User: The target is NAD(P)H-quinone oxidoreductase subunit I, chloroplastic: MTEKVAEKVNIVINQKWCKKCGICAFFCPTNVLELDAKNGVMVKDLSACIKCKLCELRCPDFAIEVIVEGDERENTGS

The starting antibody Fv, numbered sequentially along each chain: VH: QVQLVQSGGGLVQPGGSLRVSCAASGFTDYINVIDWVRQAPGKGFEWVGRSIYYDGYDTTEYAASVRGRFTISRHTSEDLLYLELNTVKTEDTAVYFCARLSRLEAGSKRSGPAIDIWGQGTMVTVSS VL: DIQMTQSPSSVSASVGDRVIITCRASQGVYRNLAWYQQKPGRAPRLLIYDASTLYSGVPSRFSGRGSGTEFTLTINSLQPEDFATYYCQQLFGTPYTFGGGTKVEIK

In silico complex, binder last:
């Protein structure tokens, strides 16, 4: 039996589009993201991500994406 | 040191309009998040909306109960915020607070957000 | 919207008593919960954030516990200045909803 451990998650930040506003980090409920004054938005603790995608929804510049591997396999008929 | 000083408010007839002001001073954070929260007489609190200010840009959100009727805006700079109540109803009667949302320290880590600074409140009465 | 259910709605207690106030969320809010104190005619003040962290200047007789959907505020050894109404607020998802409040009355 293959263990269904945690769904893998990756957070991709397009630094070209990101205006470094810090909104995503400010509102992340489990402190996955941090705005560093020098480096911009960074993933500081990916293991804390709860896959809520609120950062993606809140970004006014569409610069951040939450990719959850396994969610797509739950689609029926595809 | 952050301070929120409110002004405006008062009596308005149903269908009318009113402005509440919130003068914010002492902000040093990279983004400036102000929530509007109301409390009907003798009742609990209802979140009304939010202004997120960053580098000359202001992003707003609204509760469903006021969306399309209320407008949150900032004047000339991030120091003065407005809540404009339009097409008011008697159920809009409340004390309106502006409130700073902040991420506070929890040991060596930042916590989730909380309201740490409240304005003094402004009474809005909607009555025929 | 996330509903916050607070109990009891009121409590009468004596100075020195232990008071426990409960707040329940309709869905998990992790530790994103704050407690506020409001005295009549005043703006609220923050007591507890992140479910259990005491805000600066708040007496240590206040404590918070919980995560997910169940949270408590405890006042150990109630003092005369603790006569007030207490509210929880979830800060996980917009709108950031509040509990209905608990009025603490001194006997």
């Amino acid at each position: 039996m293959t263990e269904k451990v945690a769904e893998k998650v990756n957070i991709v930040i397009n630094q070209k589009w990101c205006k470094k506003c810090g909104i995503c980090a400010f509102f992340c409920p489990t402190n996955v993201l941090e705005l560093d004054a020098k480096n911009g938005v960074m993933v500081k603790d990916l293991s804390a991500c709860i896959k809520c995608k609120l950062c993606e929804l809140r970004c006014p510049d569409f610069a951040i994406e939450v990719i959850v591997e396994g969610d797509e396999r739950e689609n029926t008929g595809s | 040191q952050v301070q929120l000083v409110q002004s405006g408010g008062g009596l308005v007839q149903p269908g009318g309009s009113l402005r509440v002001s919130c003068a914010a001073s002492g902000f040093t954070d990279y983004i400036n998040v102000i929530d509007w929260v109301r409390q009907a007489p003798g009742k609990g609190f209802e979140w009304v909306g939010r202004s997120i200010y960053y580098d000359g840009y202001d992003t707003t959100e609204y509760a469903a109960s006021v969306r399309g009727r209320f407008t949150i805006s900032r004047h000339t700079s991030e120091d003065l915020l407005y809540l404009e109540l339009n097409t008011v109803k008697t159920e809009d009667t409340a004390v309106y607070f502006c409130a700073r949302l902040s991420r506070l320290e929890a040991g060596s880590k930042r916590s989730g957000p909380a309201i740490d600074i409240w304005g003094q409140g402004t009474m809005v009465t909607v009555s025929s | 919207d996330i509903q916050m259910t607070q109990s009891p709605s009121s409590v009468s207690a004596s100075v020195g008593d232990r008071v426990i106030i409960t707040c329940r969320a309709s869905q998990g809010v992790y530790r994103n919960l704050a407690w506020y104190q409001q005295k009549p005619g005043r703006a609220p003040r923050l007591l507890i954030y992140d479910a259990s962290t005491l805000y600066s200047g708040v007496p240590s007789r206040f404590s918070g516990r919980g995560s997910g959907t169940e949270f408590t505020l405890t006042i150990n050894s109630l003092q005369p200045e603790d006569f007030a109404t207490y509210y929880c607020q979830q800060l996980f998802g917009t709108p950031y909803t509040f509990g209905g409040g608990t009025k603490v009355e001194i006997k």

Expert: All structures and binding effects here are predictions from modelled interfaces, not measurements.

User: Heavy K109, in CDR-H3, has no steady target contact. Does K109G weaken or strengthen binding?

Expert: It greatly strengthens predicted binding, so this becomes the parent sequence. The G109 backbone hydrogen-bonds to target K44, and heavy Y54 gains target P60 and D61, while some other contacts go. The loop may settle differently, though a backbone bond alone doesn't explain a preference for glycine.

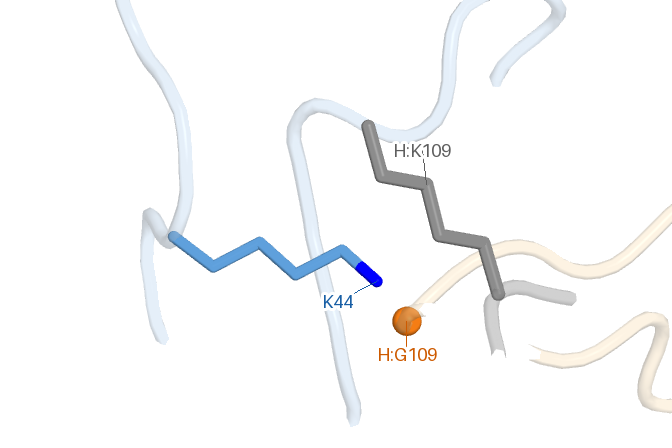
Heavy K109G by target K44, with the old side chain gray, the new orange and target residues blue. These views use one predicted model apiece and draw its polar contacts as dashes; the text counts only contacts that most of the models share.

User: Heavy V33, in CDR-H1, rests against target F26 and F27. My colleague thinks V33D binds more poorly than the parent sequence. Is that true?

Expert: Yes, predicted binding is far poorer, and no reliable pose emerges. Burying a charge against two aromatic rings is probably costly.

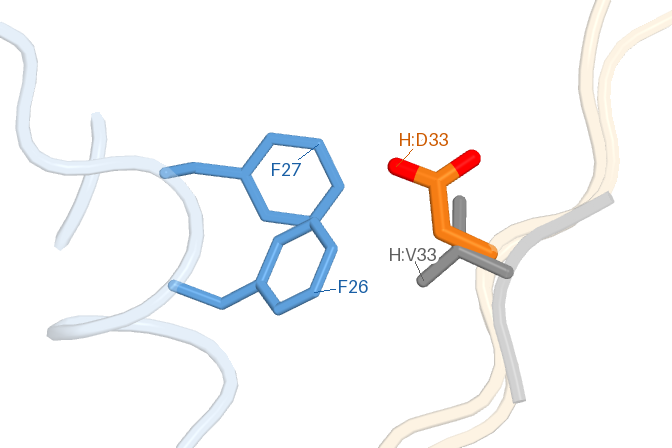
Heavy V33D laid onto the parent sequence's pose, with target F26 and F27.

User: Heavy P113 in CDR-H3 has no stable contact, and light T94 in CDR-L3 only grazes target R58. Is the variant with P113L and T94D worse at binding?

Expert: No, it's predicted to be better, and both mutations carry forward. L113 lies against target F26, and D94 forms a salt bridge with R58. Each suits its partner chemically, so either could be responsible.

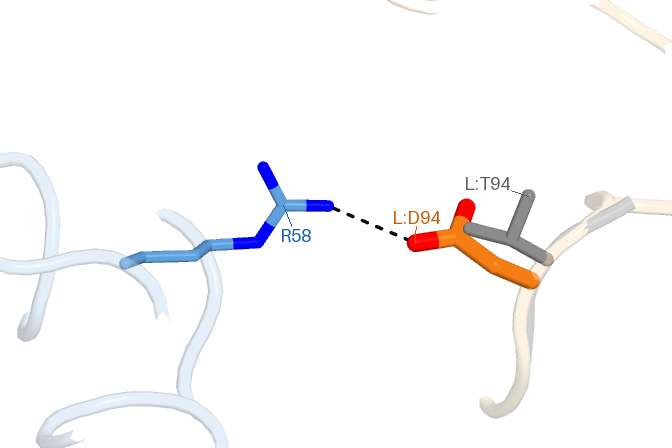
Light T94D with target R58.

User: Heavy V33 touches target F26 and F27, while heavy Y54 in CDR-H2 touches C21 and hydrogen-bonds to the K19 backbone. Do V33H and Y54S together improve affinity?

Expert: No, predicted affinity drops sharply. H33 still meets both phenylalanines, but S54 only skims target C21 and I23, and heavy Y30 and I31 lose contacts. A polar ring in a greasy site, the missing tyrosine, or both may be to blame.

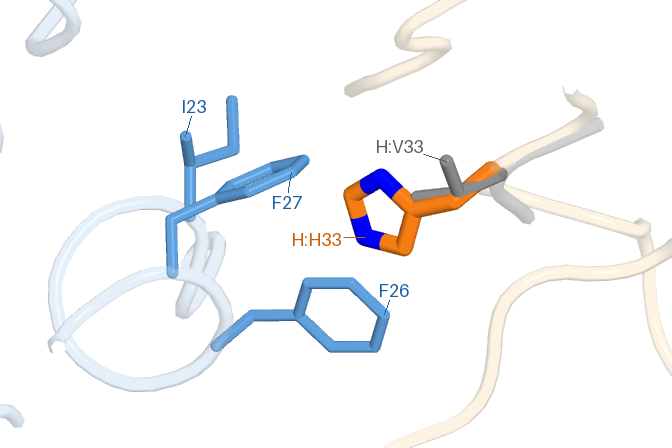
Heavy V33H with target I23, F26 and F27.

User: Heavy I31 in CDR-H1 contacts target I23 and F26; heavy D55 in CDR-H2 has no lasting contact. Is I31L with D55P an upgrade or a downgrade?

Expert: A predicted upgrade, and both join the parent sequence. L31 keeps the same partners and P55 makes no steady contact. Heavy Y57 now reaches target I23 and P60, though heavy Y30 loses K20 and Y54 loses its K19 bond. Proline may reshape the loop, but neither mutation is isolated.

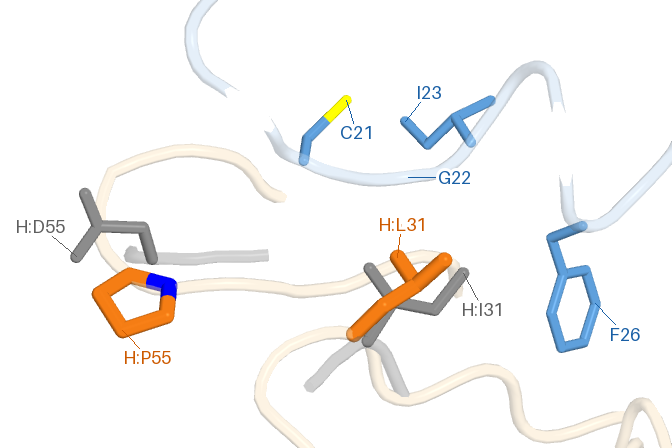
Heavy I31L and D55P with target C21, G22, I23 and F26.

User: Heavy Y30 leans on target C21, and heavy L31 on I23 and F26. Should Y30Q with L31Y go into affinity maturation?

Expert: No, the pair is predicted to undermine binding. Q30 has no steady contact, and Y31 touches target C21 and F26. Both position 31 and heavy Y57 lose target I23, which may outweigh a new hydrogen bond from Y57 to target D61.

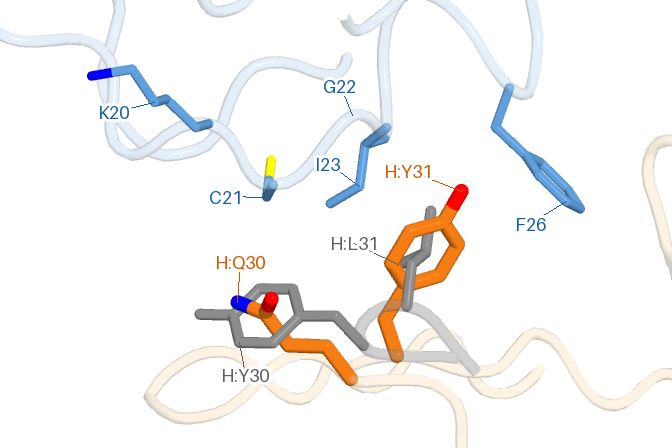
Heavy L31Y and Y30Q with target K20, C21, G22, I23 and F26.

User: Heavy V33 sits against target F26 and F27, and the heavy G109 backbone bonds to K44. Does V33L with G109K weaken or strengthen binding?

Expert: Neither; predicted binding is steady, and the parent sequence stays. L33 keeps both rings, and K109 keeps the backbone bond. Glycine seems dispensable in this setting, which leaves its earlier large gain unexplained.

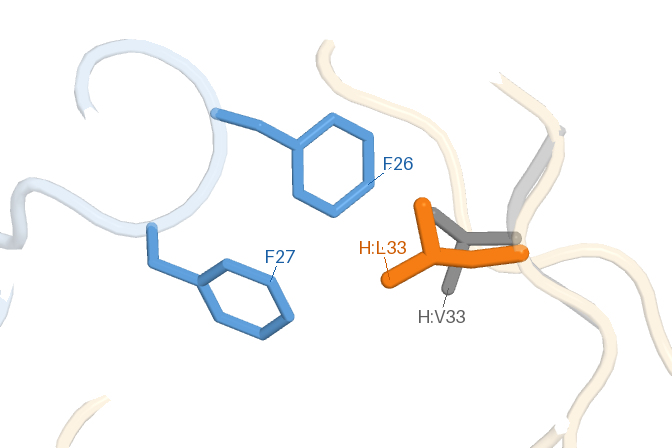
Heavy V33L with target F26 and F27.

User: Light F92, in CDR-L3, touches target P29 and I50. My colleague expects F92W, with heavy V33L again at the phenylalanines, to bind more poorly. Is that so?

Expert: Yes, the prediction agrees. L33 holds its contacts, but W92 keeps only I50. Since V33L was tolerated alongside G109K, suspicion falls on the bulkier tryptophan, though it isn't tested alone.

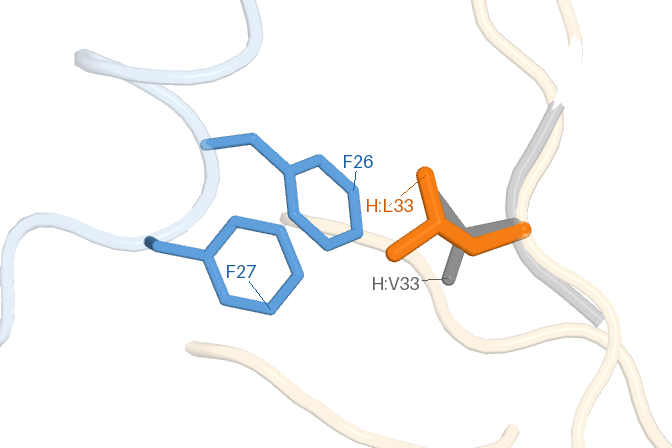
Heavy V33L beside target F26 and F27.

User: Heavy Y57 in CDR-H2 contacts target I23 and P60, and heavy L101 in CDR-H3 contacts F26. Is the variant with Y57Q and L101G worse?

Expert: Yes, worse in the model. Q57 retains only P60, and G101 hardly reaches F26. Heavy Y54 picks up I23 and P60, but that apparently can't replace the lost hydrophobic surface.

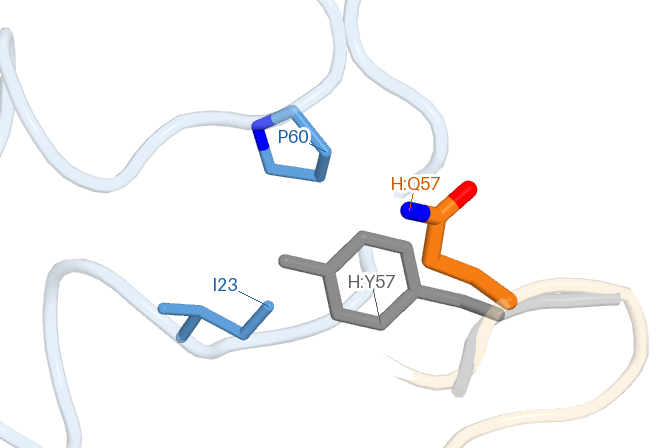
Heavy Y57Q with target I23 and P60.

User: In CDR-H3, heavy G109 bonds to target K44 through its backbone, and heavy S111 to target N31 through backbone and side chain. Do G109I and S111T improve affinity?

Expert: No, computed affinity is steady, so neither is kept. Those hydrogen bonds persist, and heavy R103 adds one to N31. Threonine preserves the hydroxyl, and a backbone bond can survive a side-chain swap.

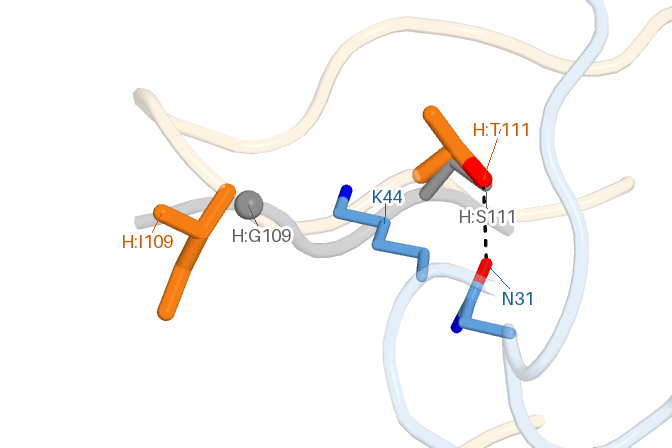
Heavy S111T and G109I with target N31 and K44.

User: Heavy L31 touches target I23 and F26, and light D94 pairs with R58. Is L31I with D94W an upgrade or a downgrade?

Expert: A predicted downgrade. I31 meets target C21, G22 and I23 but misses F26, and W94 finds no stable partner. Losing the salt bridge is a plausible cause, though the shift at 31 may contribute.

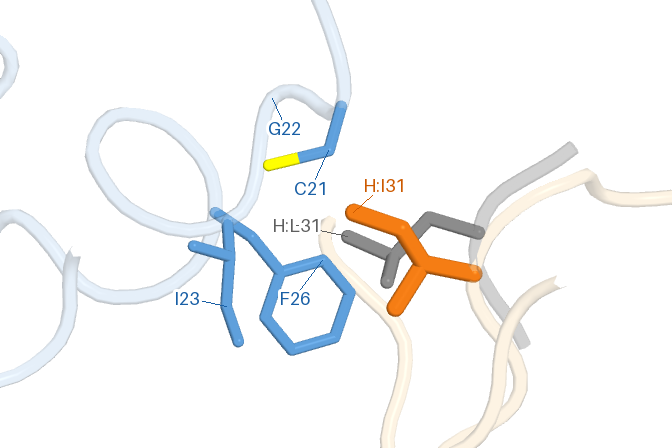
Heavy L31I with target C21, G22, I23 and F26.

User: Heavy R103 in CDR-H3 lies against target F26 and hydrogen-bonds to the backbone of A25, F26 and C28. Should R103K go into affinity maturation?

Expert: It's optional; predicted binding is unaffected, and the parent sequence keeps arginine. Lysine makes the same contacts, although heavy S111 loses its side-chain bond to target N31. Either long, positive donor seems to suit these backbone carbonyls.

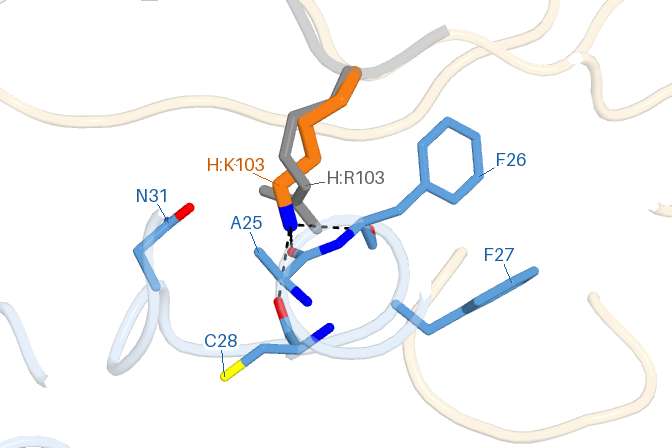
Heavy R103K with target A25, F26, F27, C28 and N31.

User: Light F92 rests on target P29 and I50, and light D94 bridges to R58. Do F92L and D94Y weaken or strengthen binding?

Expert: They weaken predicted binding. L92 keeps only P29, and Y94 makes no steady contact. Phenylalanine seems the best shape tried for spanning both partners, but the lost charge pair could also explain the drop.

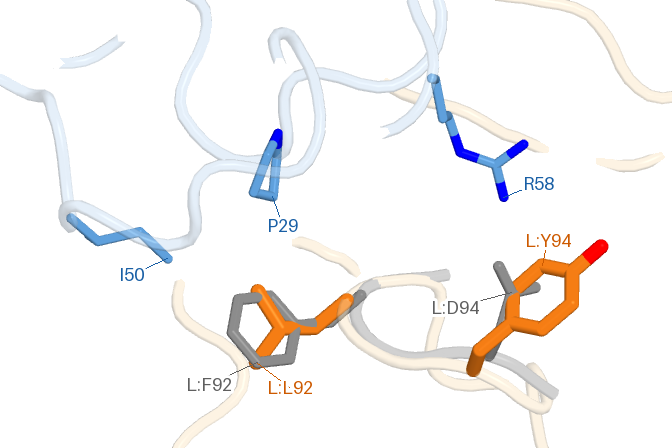
Light F92L and D94Y with target P29, I50 and R58.

User: Heavy L101 touches target F26. My colleague thinks L101W binds more poorly than the parent sequence. Does it?

Expert: Yes, according to the prediction. W101 still touches F26, so the contacts don't explain the loss. The larger ring may fit awkwardly.

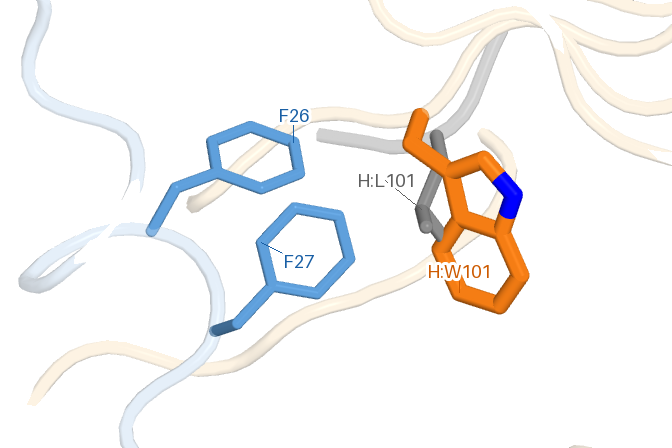
Heavy L101W with target F26 and F27.

User: Heavy I52 in CDR-H2 contacts target I23 and F27, and heavy S111 hydrogen-bonds to target N31. Is the variant with I52G and S111E worse?

Expert: Yes, it's predicted to be worse. G52 loses both partners, heavy Y57 slips off I23, and E111 keeps only the backbone bond. A hydrophobic gap, the missing side-chain bond, or both could account for it.

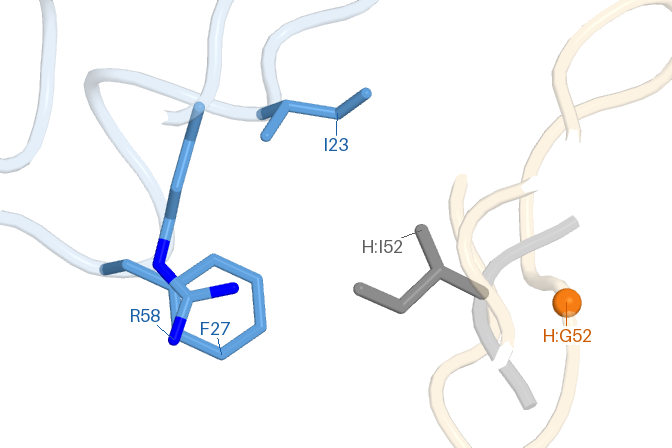
Heavy I52G with target I23, F27 and R58.

User: Which design is best overall, and what does this target want?

Expert: The best carries heavy I31L, D55P, K109G and P113L with light T94D. It has a confidently modelled interface and is predicted to bind far better than the start: VH: QVQLVQSGGGLVQPGGSLRVSCAASGFTDYLNVIDWVRQAPGKGFEWVGRSIYYPGYDTTEYAASVRGRFTISRHTSEDLLYLELNTVKTEDTAVYFCARLSRLEAGSGRSGLAIDIWGQGTMVTVSS VL: DIQMTQSPSSVSASVGDRVIITCRASQGVYRNLAWYQQKPGRAPRLLIYDASTLYSGVPSRFSGRGSGTEFTLTINSLQPEDFATYYCQQLFGDPYTFGGGTKVEIK

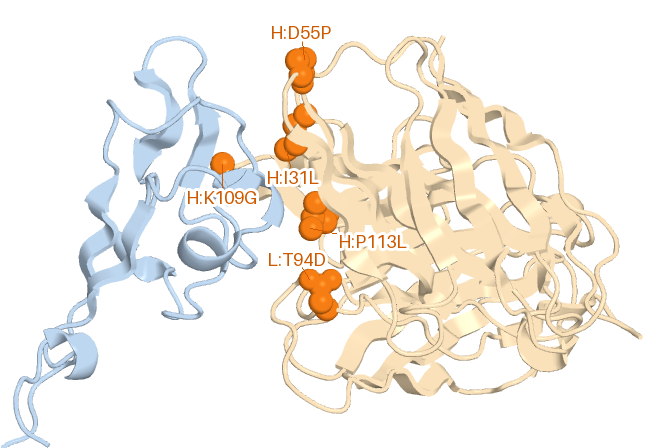
The final complex, with the target pale blue, the binder pale orange and side chains that differ from the start as orange spheres.

The predictions favor hydrophobic cover for the target's helical I23, F26 and F27, from aliphatic side chains at heavy 31, 33, 52, 101 and 113. Heavy tyrosines 30 and 54 flank this at target C21, and 57 at I23 and P60. Light F92 spans target P29 and I50.

Around that core, they favor arginine or lysine at heavy 103 for the target backbone, a small hydroxyl at heavy 111 for target N31, and aspartate at light 94 for target R58. Heavy 109 bonds through its backbone and appears tolerant in the later designs.

The clearest things to avoid are aspartate at heavy 33 and tryptophan at heavy 101. Paired mutations also argue, less directly, against shrinking the hydrophobic contacts, resizing light F92 or giving up the light D94 salt bridge.